A tryptophan lies at the heart of this site, among hydrophobic side chains, with arginines toward the edges. It belongs to the target, a Burkholderiales protein containing a transposase IS204/IS1001/IS1096/IS1165 zinc-finger domain.

Target sequence: MADHKLDLPFWEGFTVSELERTPGVTRITLLPHVGQAARCSGCGQRSERVHEHGWRTILDLPMLGDAVWLRVRLRRVRCAGCGPCIERVSWLDRHARITRRL

The binder is a helical miniprotein of 69 residues that meets the target mainly through its second helix.

Starting sequence: SLEEEGRRALREGRRLMREKEELRRRAGEEPSEEAEDELFLLRIRAAIAFIIGNYFLREWRREARAANQ

A model of the two together, with the target as the first chain:
Amino acid sequence: MADHKLDLPFWEGFTVSELERTPGVTRITLLPHVGQAARCSGCGQRSERVHEHGWRTILDLPMLGDAVWLRVRLRRVRCAGCGPCIERVSWLDRHARITRRL
Amino acid sequence: SLEEEGRRALREGRRLMREKEELRRRAGEEPSEEAEDELFLLRIRAAIAFIIGNYFLREWRREARAANQ
């Protein structure tokens, strides 16, 4: 019987790098997989011209008595057609929409 | 305690996984958009619960080792 591992590919392209706990808050830090190309948010094309990074924080639903925050490291790319843009991350937009409804 | 919090989080993760599988079974092969969103949310929440649980149990083991030195 295969040991049940966490099914983590729902945060496609990202790895959990850190978990921080403070009173009432759990913060999970997500970094891009090493070597995975960023996609331009304007056109969807891959770009290897990453020139800086930023952070996006999403407040998730409370879990186990704590507020849960996701802190996501996003790459800024230079796209020939679109110019500077933040990489497109499809699960991130879906997650933010669903959390906002609740 | 760290052990109790960790095991509680793992139990919640397993509960959420069962809820997800139950919903998937009921939704069938062509789930509504609302069912798809709920399946997505349950999967995320289960993963977060497992991550939290493993974090607490890892810290518990670290503290147990330190106390035995």

All structures and binding changes described here are computed, not measured in an experiment. Each trial mutates the template, meaning the best design so far.

## Trial 1: A49N and N54Y

What do A49N and N54Y do to helix 2? They give what is expected to be a weaker binder. A49 only grazes target M63 and N54 has no lasting partner. The variant cannot be placed reliably, so the cause is unclear.

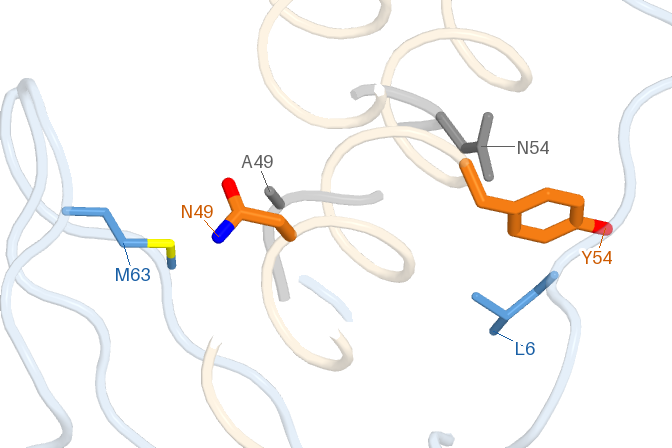
A49N and N54Y are shown with old side chains gray, new ones orange, and target L6 and M63 blue. Dashes in these pictures mark polar contacts in a single prediction; some don't hold up in repeat predictions, and the text doesn't count them.

## Trial 2: A9E and F50D

How do two acidic mutations, A9E and F50D, fare? Weaker binding is expected. F50 rests against target L6, while A9 brushes target L64. Charges may suit these leucines poorly, though the new pose is uncertain.

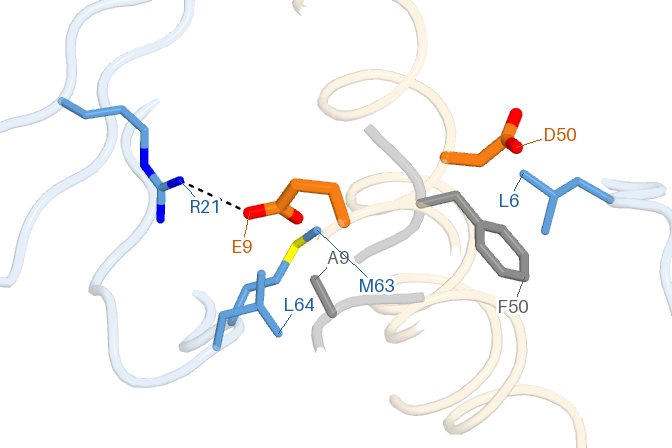
A9E and F50D appear with target L6, R21, M63 and L64.

## Trial 3: L41I

Does moving a side-chain branch with L41I matter? Expected binding is about the same, so the template stays. Both residues touch target I98, and a backbone hydrogen bond between binder E36 and target R94 disappears without evident cost.

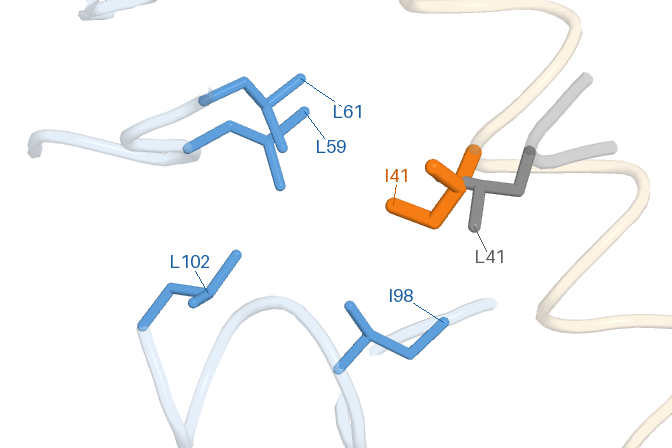
L41I is drawn with target L59, L61, I98 and L102.

## Trial 4: I44F

What happens with I44F, in the middle of helix 2? The variant is expected to be a stronger binder and becomes the template. Isoleucine touches target F10 and H95. Phenylalanine also reaches target W11, L70 and W91, probably filling spare room in an aromatic pocket. Binder A47 gains contact with target W11 too.

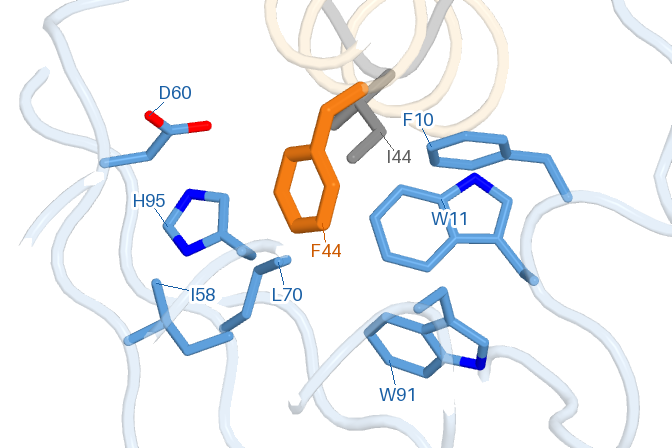
I44F sits among target F10, W11, L70, W91 and H95.

## Trial 5: R14P

What does R14P do in helix 1? It leaves expected binding essentially unchanged and is not kept. Proline often disrupts helices, but neither residue makes steady contact with the target here, which may explain the tolerance.

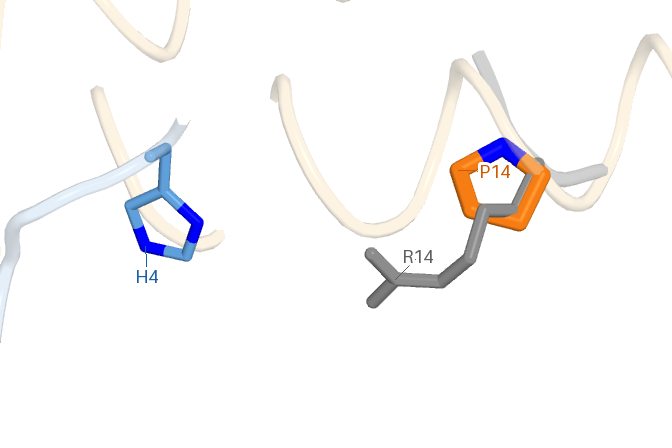
R14P is shown with target H4.

## Trial 6: M17W and A47I

How does the added bulk of M17W and A47I play out? A comparable binder is expected, and the template stands. I47 meets target F10 and W11, as alanine does. W17 gives up methionine's contact with target L6, while binder I48 and A49 lose touch with target D60 and M63, respectively.

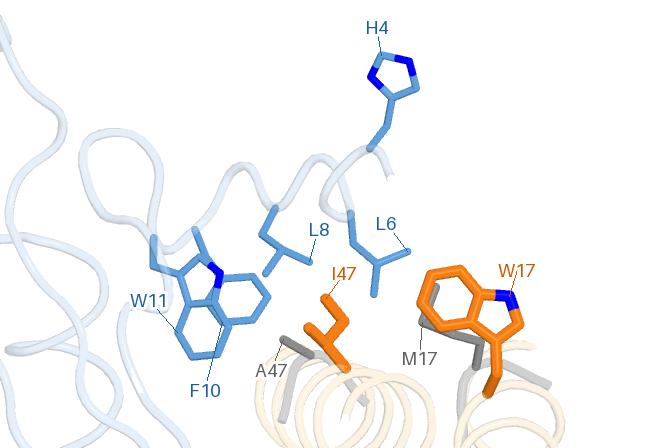
A47I and M17W appear with target L6, F10 and W11.

## Trial 7: I48D

What follows from I48D? This is expected to be a much weaker binder. I48 nestles against target W11, D60, M63 and V68. No dependable pose emerges for the variant, but burying a carboxylate among hydrophobic groups and beside another aspartate is probably costly.

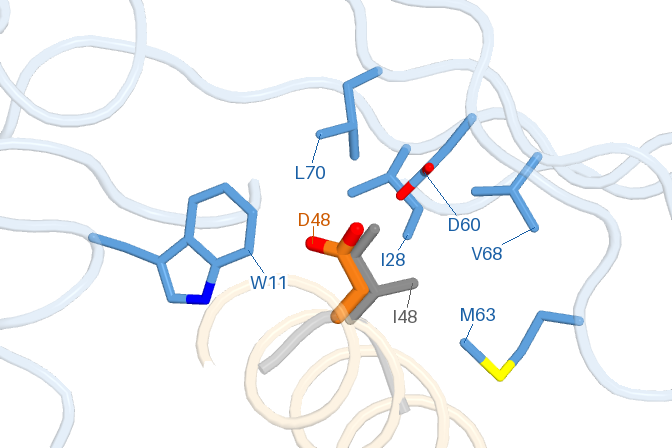
I48D is overlaid on the template's pose, with target W11, D60, M63 and V68.

## Trial 8: L41M and F56Y

Where does combining L41M with F56Y lead? A stronger binder is expected, and both mutations enter the template. Flexible M41 keeps leucine's contact with target I98 and adds target H95. Y56 lies against target R21, like phenylalanine, but also hydrogen-bonds to it. Binder A49 loses contact with target M63. Either mutation could account for the gain.

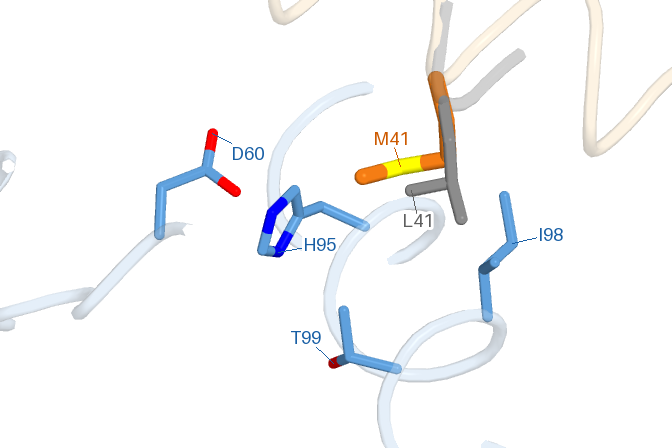
L41M is drawn with target D60, H95, I98 and T99.

## Trial 9: R45W

What comes of trading a charge for a ring in R45W? Expected binding is far weaker, with no reliable pose. R45 lies along target L61 and M63 and hydrogen-bonds to the backbone of target P62. A rigid ring probably cannot match that combination of reach and bonding.

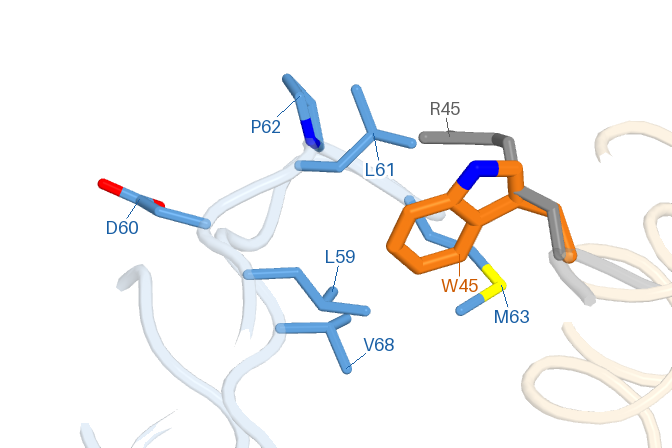
R45W appears with target L61, P62 and M63.

## Trial 10: R14M and I52L

How does the template respond to R14M with I52L? The result is expected to be a much weaker binder, and its placement is uncertain. I52 contacts target L19 and T26, whereas position 14 has no regular partner and tolerates proline. Isoleucine's shape may therefore matter, although I52L is not tested alone.

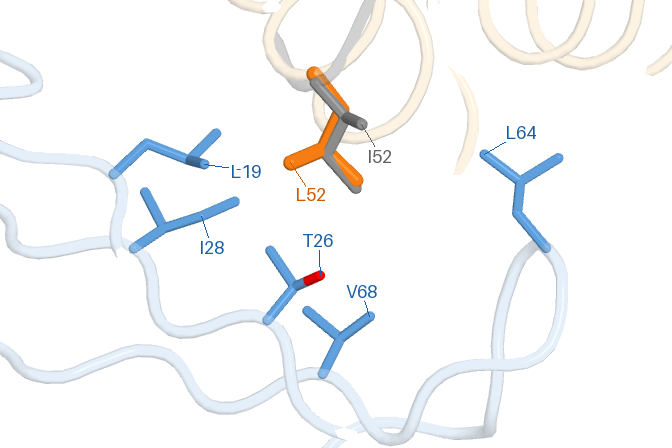
I52L is laid onto the template's pose, with target L19, T26 and I28.

## Trial 11: E12W and R45F

What about the aromatic pair E12W and R45F? Far weaker binding is expected, without a trustworthy pose. E12 normally touches target L64, and phenylalanine cannot supply R45's hydrogen bond to target P62. The result agrees with R45W, though E12W may contribute.

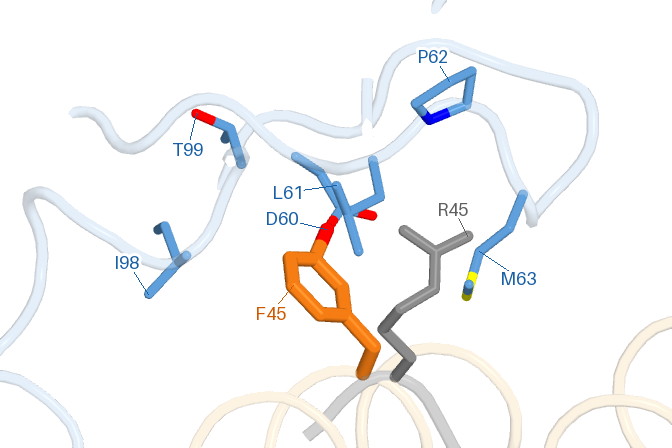
R45F is shown with target L61, P62 and M63.

## Trial 12: F44I and I48F

What if F44I and I48F move the ring one helical turn along? The swap is expected to make a much weaker binder, whose pose is unresolved. It undoes the favorable I44F and may also crowd the space that I48 occupies beside target W11, M63 and V68.

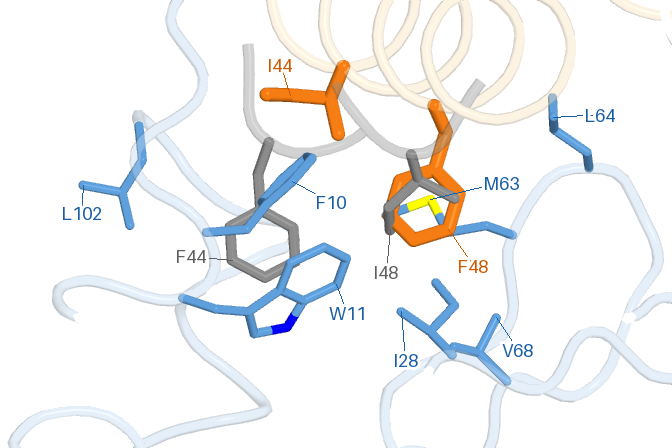
I48F and F44I appear with target F10, W11, M63 and V68.

## Trial 13: L16R and F44W

What is the effect of L16R with F44W? A far weaker binder is expected, with no clear placement. Tryptophan may be too large for F44's pocket between target F10, W11 and W91. Alternatively, arginine may be unwelcome where L16 skims target M63.

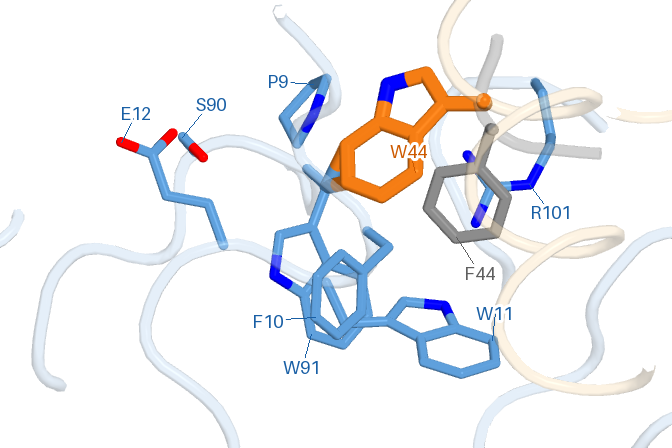
F44W is drawn with target F10, W11 and W91.

## Trial 14: I51T and Y55H

How do the smaller side chains of I51T and Y55H perform? This design is expected to be a much stronger binder and takes over as the template. I51 rests on target W11 and V16; T51 hydrogen-bonds to that tryptophan and touches target V16 and I28. H55 keeps tyrosine's contact with target L19.

Nearby, binder I52 gains target I28 and L64, while binder I48 and Y56 let go of target D60 and R21, respectively. A polar partner for the tryptophan plausibly helps, but neither mutation is isolated.

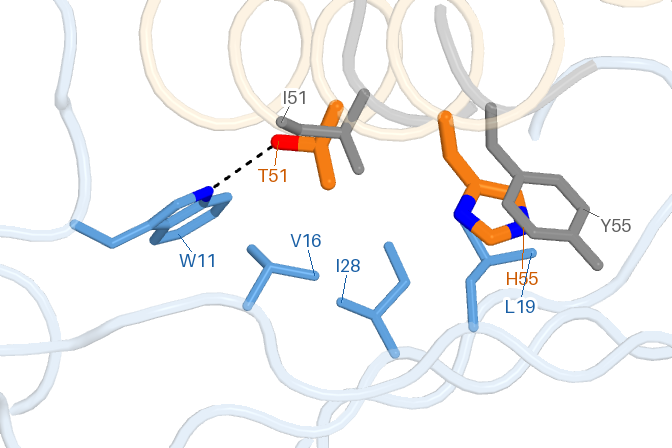
I51T and Y55H appear with target W11, V16, L19 and I28.

## Trial 15: R43S and F44Y

What do the hydroxyls of R43S and F44Y bring? The variant is expected to be a weaker binder. S43 retains arginine's contact with target F10. Y44 gains a hydrogen bond to target D60 but loses target W11 and W91. Binder T51 also loses its bond to target W11, and binder I52 its contact with target I28. The new bond, even with another from binder Y56 to target R21, apparently cannot compensate.

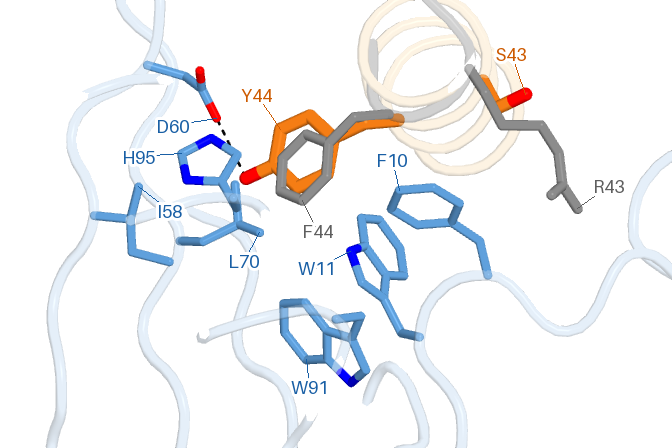
F44Y and R43S are shown with target F10, W11, D60 and W91.

## Trial 16: A9N and R14H

Do A9N and R14H, both in helix 1, make a difference? Much weaker binding is expected, and the pose is unreliable. A9 scarcely meets target L64 and R14 has no steady partner, so contacts explain little. Position 9 may need to be small, which would also fit trial 2.

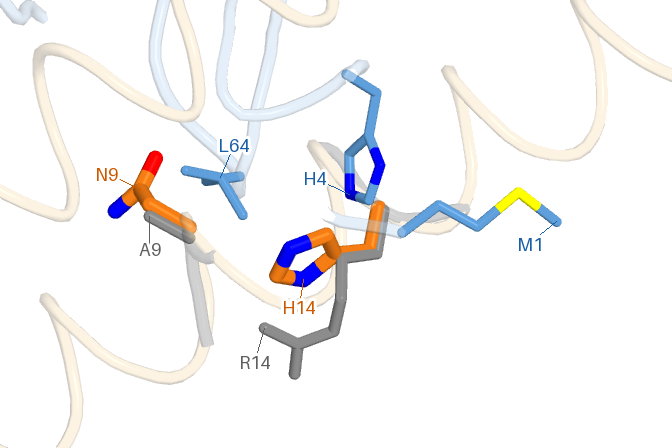
R14H and A9N are overlaid on the template's pose, with target M1, H4 and L64.

## Trial 17: D37M and A49K

What happens when D37M and A49K shift the charge of helix 2? They are expected to yield a far weaker binder, with no settled pose. Methionine cannot form D37's salt bridges to target R94 and R101, and lysine puts a charge where A49 lightly touches target M63. Either could be responsible.

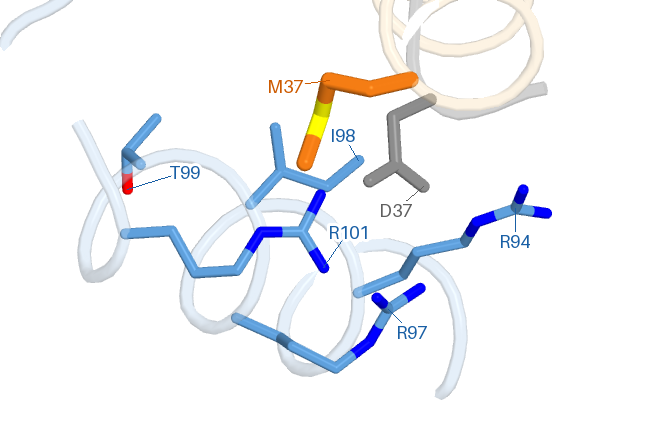
D37M is laid onto the template's pose, with target R94, I98 and R101.

## What the target asks of a binder

The best design is that of trial 14, carrying L41M, I44F, I51T, Y55H and F56Y. It is expected to be a much stronger binder than the start, and its interface is modelled with confidence.

Final sequence: SLEEEGRRALREGRRLMREKEELRRRAGEEPSEEAEDELFMLRFRAAIAFTIGNHYLREWRREARAANQ

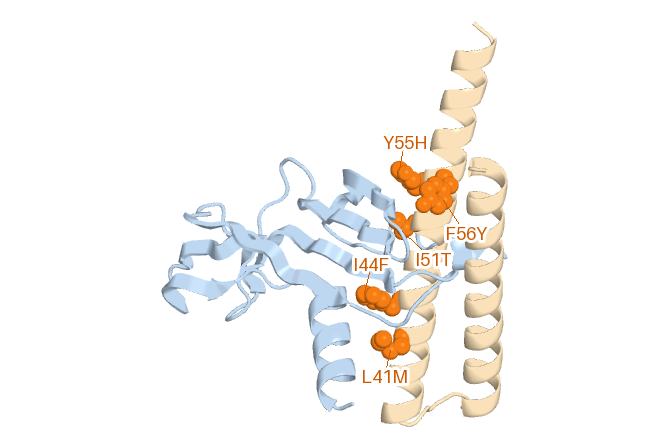
The whole complex shows the target in pale blue, the binder in pale orange, and side chains that differ from the start as orange spheres.

The predictions favor a closely fitted hydrophobic core on binder helix 2: phenylalanine at 44 in the target's aromatic pocket, beside binder F40, and isoleucine at 48 against target W11 and M63. They also favor threonine at 51, hydrogen-bonded to target W11, together with histidine at 55, and methionine at 41 together with tyrosine at 56.

Around this core, they favor keeping binder R45 along target L61 and M63. Paired mutations suggest, less firmly, keeping isoleucine at 52, phenylalanine at 50, small residues at 9 and 49, and an acid at 37 facing target R94 and R101. They argue against aspartate at 48, aromatic rings at 45 and, tentatively, any ring larger than phenylalanine's at 44.